The binder covers a patch of strands and loops on a bacterial MazF family transcriptional regulator, where nonpolar side chains lie among serines, lysines and exposed backbone groups. The binder is a helical miniprotein of 73 residues.

Target sequence: MINFYKYDVVVVKFPFASSIKYKARPAVIISSNIYNDNKRETLLILAISSAIDSKLDFEVELQDWGKAGLLKKSVFKSSIATIEKEFVITKLGTLSNTDINILNKLIETIC

Starting binder sequence: HKSEDEIVQEAIPEISAKVAEEVKAYGPKGSPLWEEKVREFAIKYSAEKYDEYNIKESNGYYLQTMVIEKVFN

Computed backbone of the complex, before any changes:
Amino acid sequence: MINFYKYDVVVVKFPFASSIKYKARPAVIISSNIYNDNKRETLLILAISSAIDSKLDFEVELQDWGKAGLLKKSVFKSSIATIEKEFVITKLGTLSNTDINILNKLIETIC
Amino acid sequence: HKSEDEIVQEAIPEISAKVAEEVKAYGPKGSPLWEEKVREFAIKYSAEKYDEYNIKESNGYYLQTMVIEKVFN
Repeated sequence: MINFYKYDVVVVKFPFASSIKYKARPAVIISSNIYNDNKRETLLILAISSAIDSKLDFEVELQDWGKAGLLKKSVFKSSIATIEKEFVITKLGTLSNTDINILNKLIETIC
Repeated sequence: HKSEDEIVQEAIPEISAKVAEEVKAYGPKGSPLWEEKVREFAIKYSAEKYDEYNIKESNGYYLQTMVIEKVFN
């Protein structure tokens, strides 16, 4: 049984893909371990992307993206969503302590 | 000339087979070390394919996740 923990870096799928291949996007689990071990079958996630060339407000660069399992230099985005656990394709890794601190400062800024 | 989708579809079995062989050295299937090495090799070879063919980000993560899932199952 795969458990989901706060600060896990995961890949999520878009529902309703019309092809045999779906759009896969990285995200970090920001919901608490108490919430994640619930009966609701949902998680709260924050989106991650590699669109660092267009540094928008409230986008913050990860320092240890490779150790987190990401393919390239990436940013935390301000996009937060509730997602069903079934849309998580797999776990890539977990945030470093440095990136956890960066993420938490971002969340404090936007919430 | 191959589309990006064709590159990814061909890469999935190729990389999965390579990862599956290499991870045999790290213990029985499903062990914590074995799983850690599957993720490590999957990112390594997916990143190489991503860079070699300048694949779109979503296709790179699709390749990576399909490799991990194929090797785990």

Every structure and every effect on binding here is computed from a prediction of the interface, not measured. Each mutant is made from, and compared with, the working design, meaning the best one so far.

## Mutant 1: R39T

Q: What is the expected binding of R39T relative to the starting design?

A: Likely impaired. Arg39, in the binder's second helix, hydrogen-bonds to the backbone of target Lys91. Threonine is probably too short to reach it, but the mutant cannot be placed reliably on the target, so its contacts are unknown. Arg39 stays.

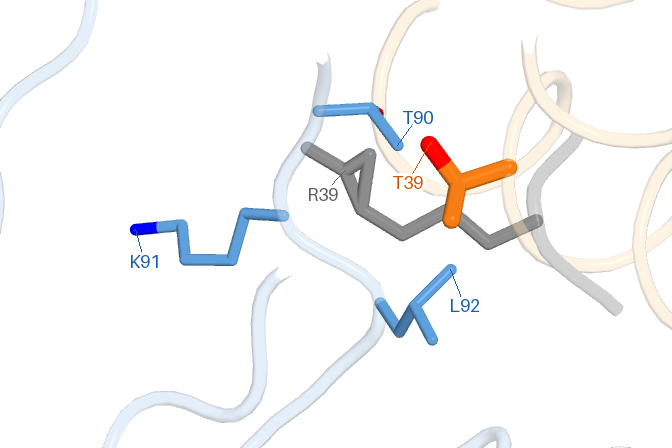
R39T beside target Thr90, Lys91 and Leu92, with the old side chain gray, the new one orange and target residues blue. Throughout, dashed lines are the polar contacts of just the one model drawn; only those that persist from model to model count as bonds in the text.

## Mutant 2: Q64L

Q: Does Q64L raise predicted binding?

A: It does, by a wide margin. Gln64, in the binder's third helix, lies against target Leu71 and Leu92 and hydrogen-bonds to the backbone of target Gly69. Leucine gives up that bond but keeps both leucine neighbours, which plausibly suit a nonpolar partner. Among other shifts, binder Ala47 and Tyr50 close in on target Leu71. This becomes the working design.

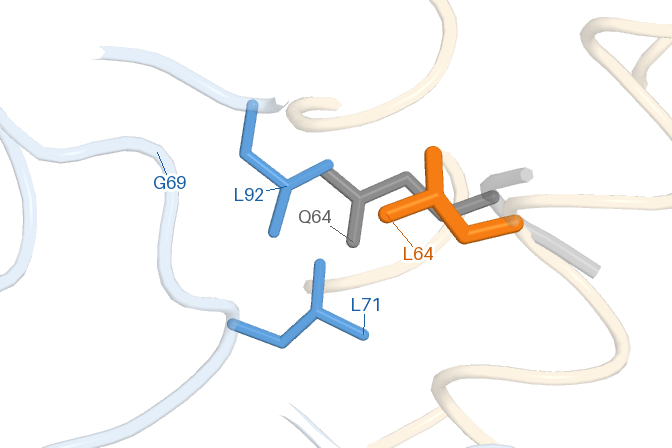
Q64L with target Gly69, Leu71 and Leu92.

## Mutant 3: Y61F

Q: Before I order Y61F, is it predicted to hurt binding?

A: Yes, predicted binding suffers badly. Binder Tyr61, in the third helix, nestles among target Val11, Ala24, Pro26, Leu71 and Leu92. Phenylalanine keeps these neighbours but lacks the hydroxyl, and the hydrogen bond to the Leu71 backbone disappears. Binder Leu64 also loses touch with that leucine. The bond probably anchors the ring, and Tyr61 stays.

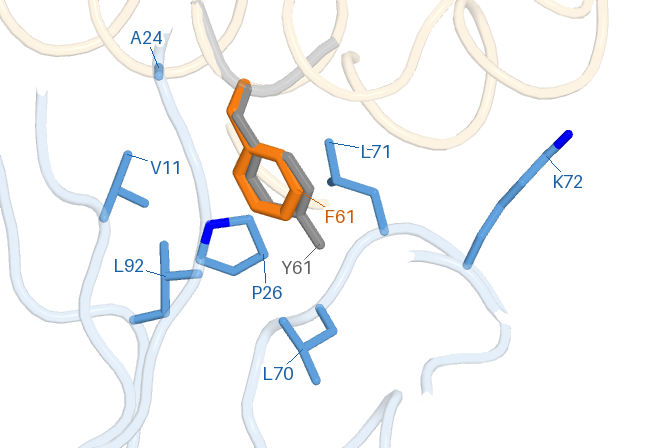
Y61F among target Val11, Ala24, Pro26, Leu71 and Leu92.

## Mutant 4: R39S and M66I

Q: Are R39S and M66I together bad news for binding?

A: Yes, the prediction is unfavorable. Serine at binder position 39 loses the bond to the target Lys91 backbone and finds no lasting partner. Position 66, in the third helix, only grazes target Tyr22 before and after. Binder Tyr50 and Glu57 also lose hydrogen bonds to target Ser50. Losing arginine is a plausible cause, though the pair does not isolate it. Neither substitution is kept.

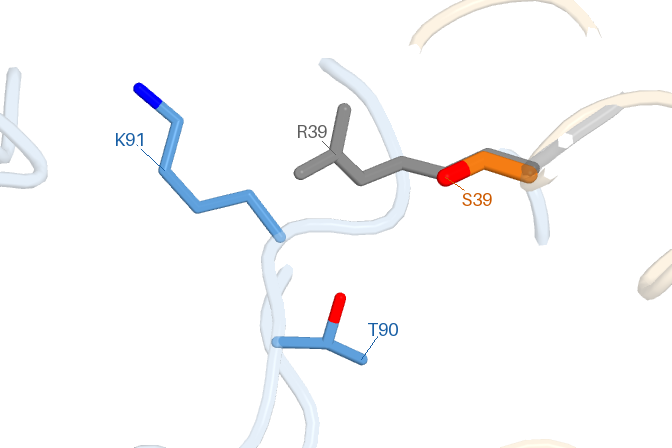
R39S near target Thr90 and Lys91.

## Mutant 5: R39N and I43F

Q: Does R39N with I43F hurt binding?

A: Yes, it hurts modelled binding severely. In the working design, Arg39 reaches the backbone of target Lys91, while Ile43, a helical turn away, rests on target Gly69. The mutant has no dependable bound arrangement, so contacts cannot show whether the shorter asparagine or the bulkier phenylalanine is responsible. Both are dropped.

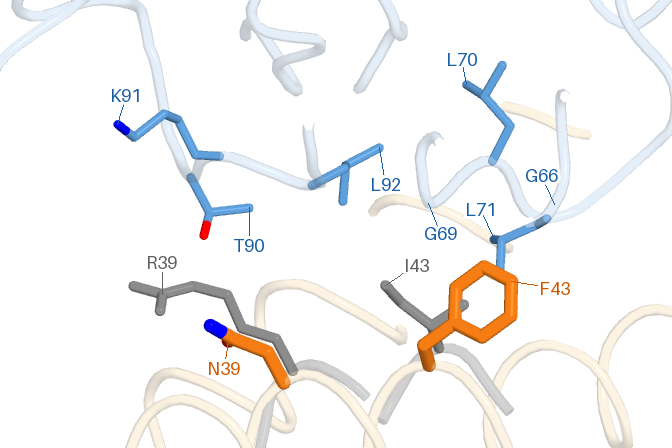
R39N and I43F with target Gly69, Leu70, Lys91 and Leu92.

## Mutant 6: I43R

Q: How is I43R expected to bind relative to the working design?

A: Likely better. Where isoleucine meets only target Gly69, arginine stretches along target Gly66, Gly69 and Leu70 and hydrogen-bonds to the Leu70 backbone. Glycines leave the main chain accessible, which probably suits a long side chain tipped with hydrogen-bond donors. Binder Arg39 also gains contact with target Leu92, and binder Tyr61 with target Leu70. The working design now carries I43R and Q64L.

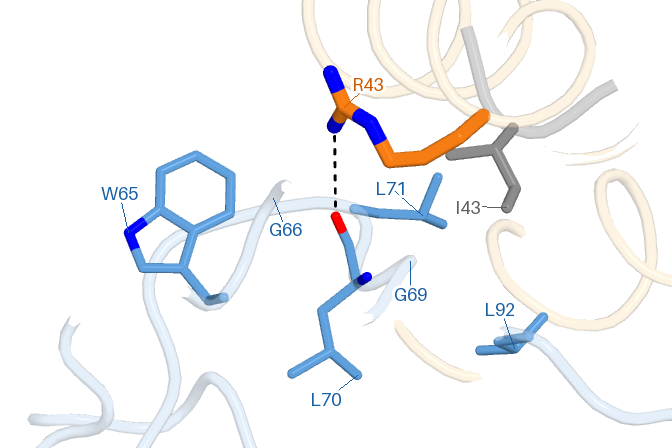
I43R alongside target Gly66, Gly69 and Leu70.

## Mutant 7: R39L and L64G

Q: Do R39L and L64G raise binding?

A: They don't; they lower predicted binding sharply. Binder Leu39 merely brushes target Lys91 and cannot make arginine's hydrogen bond, while Gly64 has no side chain to lay against target Leu71 and Leu92. Binder Arg43 loses its backbone bond too. A new salt bridge from binder Asp51 to target Lys72 apparently cannot compensate, and the pair is set aside.

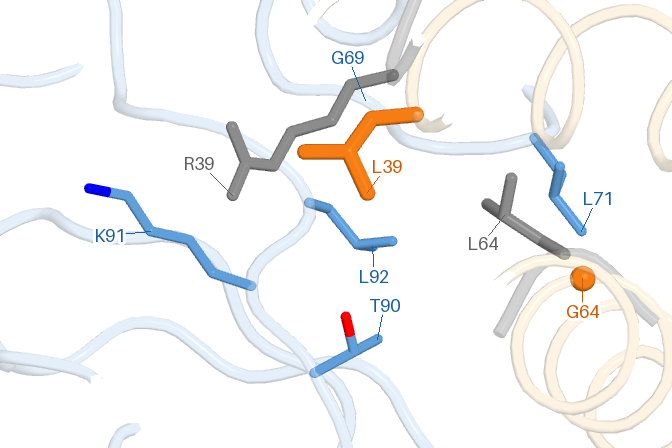
R39L and L64G with target Leu71, Lys91 and Leu92.

## Mutant 8: Y61M

Q: Before Y61M goes on the order sheet, does it hurt binding?

A: Yes, binding is expected to suffer. Methionine still touches target Ala24, Pro26, Leu71 and Leu92, but loses Val11, Leu70 and the bond to the Leu71 backbone. A flexible nonpolar chain seems to replace only part of what tyrosine supplies. Tyr61 is retained.

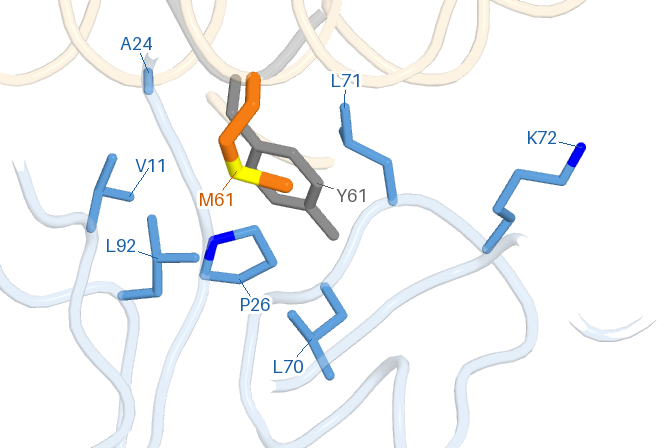
Y61M among target Val11, Ala24, Pro26, Leu71 and Leu92.

## Mutant 9: E57N

Q: Is E57N bad news for binding?

A: Yes, the computed news is bad. Binder Glu57, in the third helix, sits against target Ser49 and Ser50 and hydrogen-bonds to both the backbone and side chain of Ser50. The shorter, uncharged asparagine hardly reaches that serine, which likely explains the decline. Glu57 stays.

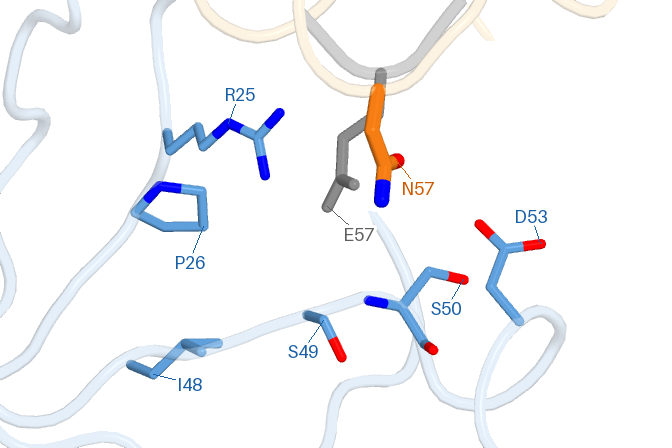
E57N beside target Ser49 and Ser50.

## Mutant 10: E69F

Q: Does E69F hurt binding?

A: No, predicted binding is essentially unchanged. In this working design, Glu69 of the third helix only skims target Ile89 and Thr90, and phenylalanine makes no consistent contact. Little seems to be lost or gained at this edge, and the substitution is not kept.

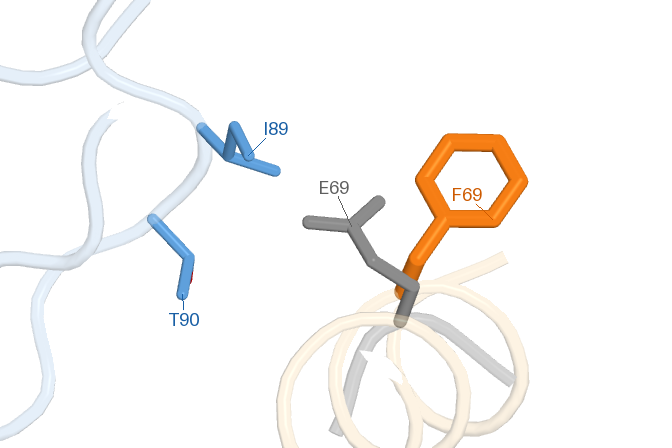
E69F near target Ile89 and Thr90.

## Mutant 11: L64N

Q: What binding is expected of L64N relative to the working design?

A: Likely weaker. Asparagine keeps contact with target Leu71 but loses Leu92. It seems to offer neither leucine's nonpolar surface nor glutamine's reach to the target Gly69 backbone. Binder Arg43 gains a bond to the backbone of target Gly66, apparently too little to make up the difference. Leu64 stays.

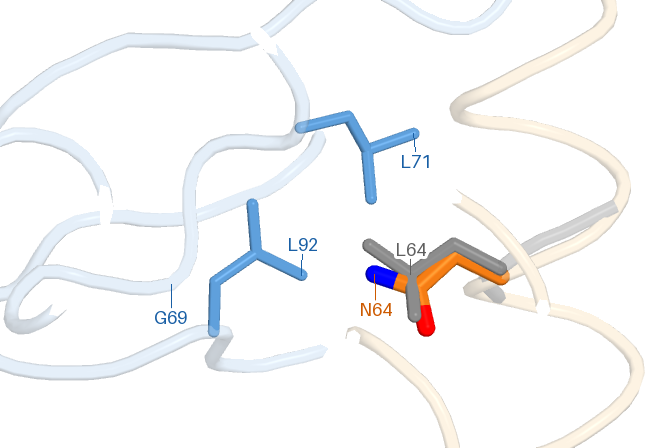
L64N with target Gly69, Leu71 and Leu92.

## Mutant 12: R43E and Y62R

Q: Does R43E with Y62R raise binding?

A: It doesn't; modelled binding falls steeply. Binder Glu43 retains only target Gly69 and, unlike arginine, cannot donate a hydrogen bond to the target Leu70 backbone. In the third helix, position 62 trades a faint touch on target Ala24 for contact with target Tyr22. The losses at 43 are a plausible cause, but the effects are not separated. Neither is carried forward.

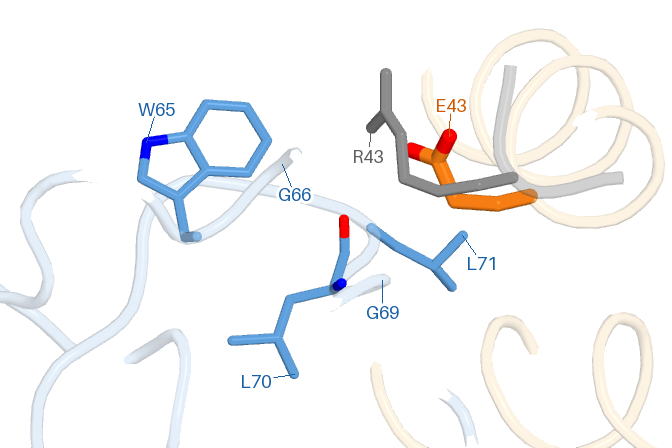
R43E alongside target Gly66, Gly69 and Leu70.

## Mutant 13: R43F and I68M

Q: Before I order R43F with I68M, does the pair hurt binding?

A: Yes, predicted binding suffers greatly. Binder Phe43 covers target Gly69, Leu70 and Leu71 but loses Gly66 and the backbone bond. In the third helix, Met68 settles on target Thr90, where isoleucine lightly touches Thr90, Lys91 and Leu92. Binder Arg39 also slips off target Leu92. Either substitution could contribute, and both are dropped.

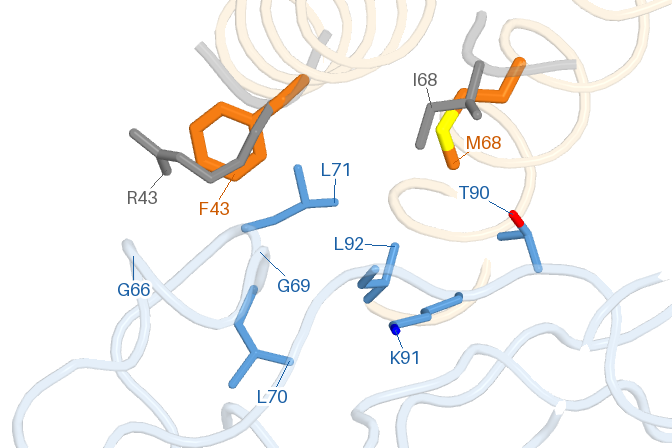
R43F and I68M with target Gly69, Leu70, Leu71 and Thr90.

## Mutant 14: Y61Q

Q: Would Y61Q be bad news for binding?

A: Yes, very bad news in the prediction. Glutamine holds on to target Val11 and Pro26 but loses Ala24, Leu70, Leu71 and Leu92, along with the backbone bond. Its polar tip appears to be no substitute for a hydroxyl held on a broad ring. Tyr61 stays.

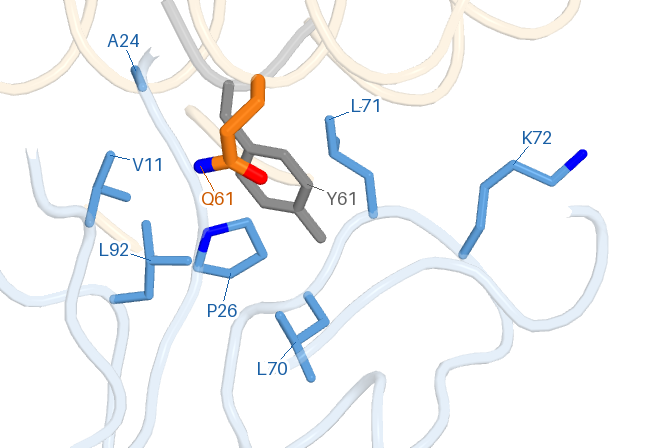
Y61Q among target Val11, Pro26, Leu70, Leu71 and Leu92.

## Mutant 15: I68T

Q: Does I68T hurt binding?

A: Yes, it hurts computed binding. Binder Ile68 only brushes target Thr90, Lys91 and Leu92, and threonine keeps just the light touch on Thr90. Binder Arg39 also loses contact with target Leu92, so the larger nonpolar side chain may help by supporting nearby residues. Ile68 is retained.

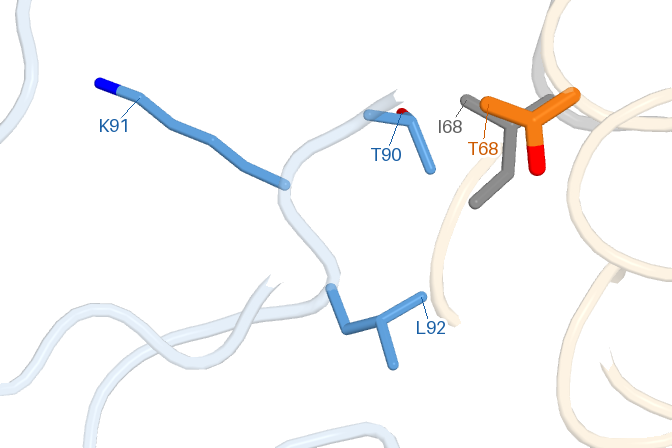
I68T beside target Thr90, Lys91 and Leu92.

## Mutant 16: S16V

Q: How is S16V expected to compare with the working design?

A: Likely about the same. Position 16 lies in the binder's first helix, and neither serine nor valine makes lasting contact with the target, which fits the flat result. Ser16 stays.

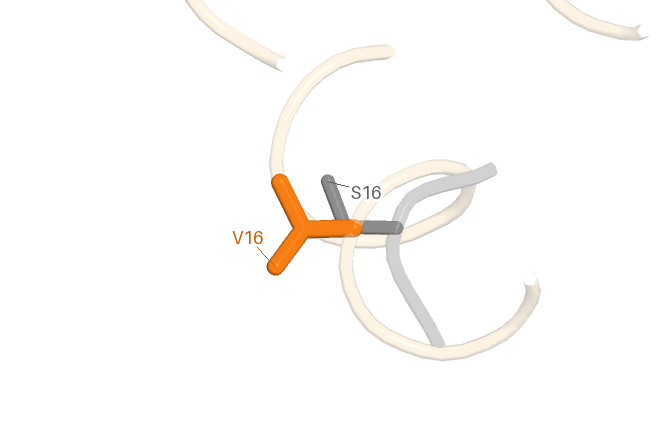
S16V, with no target residue close enough to be drawn.

## Mutant 17: L64Q and T65A

Q: Do L64Q and T65A together raise predicted binding?

A: They do. Binder Gln64 regains its bond to the target Gly69 backbone while still lying against Leu71 and Leu92. Its neighbour Ala65 meets target Val11 and Ile89, where threonine meets Ile89 and Thr90. Binder Tyr50 recovers a hydrogen bond to target Lys72, and binder Ile68 settles on target Thr90.

Leucine far outranks glutamine in mutant 2, so context seems to matter. The smaller alanine may let the helix seat in a way that suits glutamine, but T65A is never tested alone, and Arg43 is now present too. Both substitutions enter the working design.

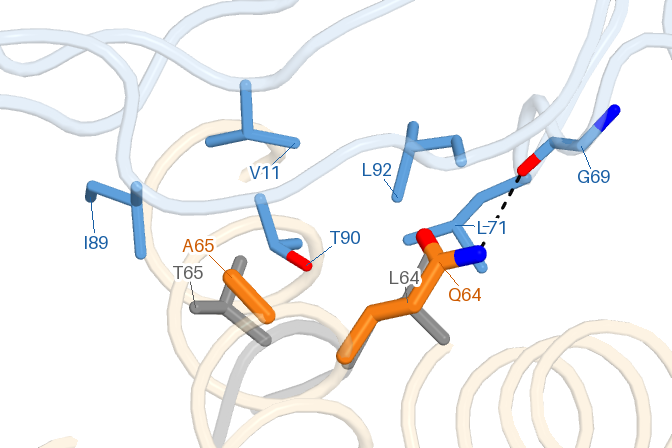
L64Q and T65A with target Val11, Gly69, Leu71, Ile89 and Leu92.

## Mutant 18: I68L

Q: Before I add I68L to the order, does it hurt binding?

A: No, it is predicted to be essentially neutral. Leucine rests on target Thr90 as isoleucine does, with similar nonpolar bulk. Binder Arg39 loses contact with target Leu92 but also moves clear of the like charge on target Lys91, changes that may offset each other. Ile68 stays.

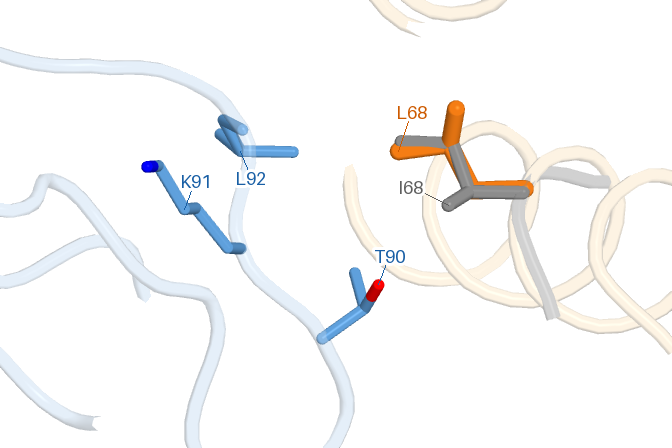
I68L beside target Thr90, Lys91 and Leu92.

## What this target wants

The best design overall is mutant 17, which differs from the start by I43R and T65A and is predicted to bind far better, with a confidently modelled interface.

Final binder sequence: HKSEDEIVQEAIPEISAKVAEEVKAYGPKGSPLWEEKVREFARKYSAEKYDEYNIKESNGYYLQAMVIEKVFN

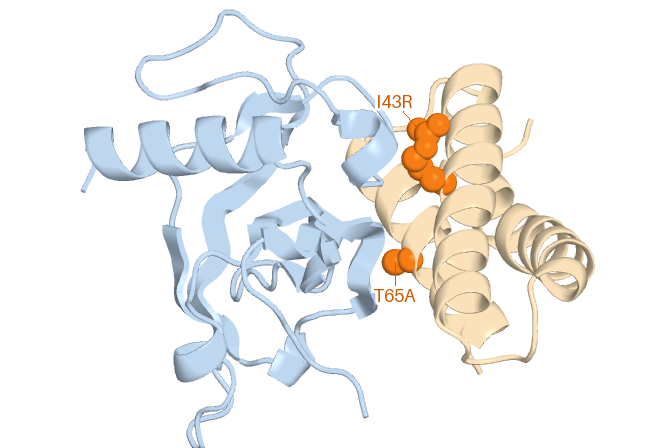
The whole final complex, with the target pale blue, the binder pale orange and the side chains that differ from the start as orange spheres.

The predictions favor a binder that covers the nonpolar patch around target Val11, Pro26, Leu71 and Leu92 while hydrogen-bonding to nearby backbone. Tyrosine at binder position 61 does both, and outperforms phenylalanine, methionine and glutamine. Around it, long polar side chains are preferred: Arg39 for the backbone of target Lys91, Arg43 for that of target Leu70, and Glu57 for target Ser50.

Binder position 64 does best with a side chain spanning target Leu71 and Leu92, either leucine beside Thr65 or, better still, glutamine beside Ala65. Position 68 suits isoleucine or leucine, while 16 and 69 tolerate the substitutions tried. The predictions argue against shortening the side chains at 39, 57, 64 or 68, against removing the hydroxyl at 61 and, on the evidence of paired substitutions only, against glutamate or phenylalanine at 43.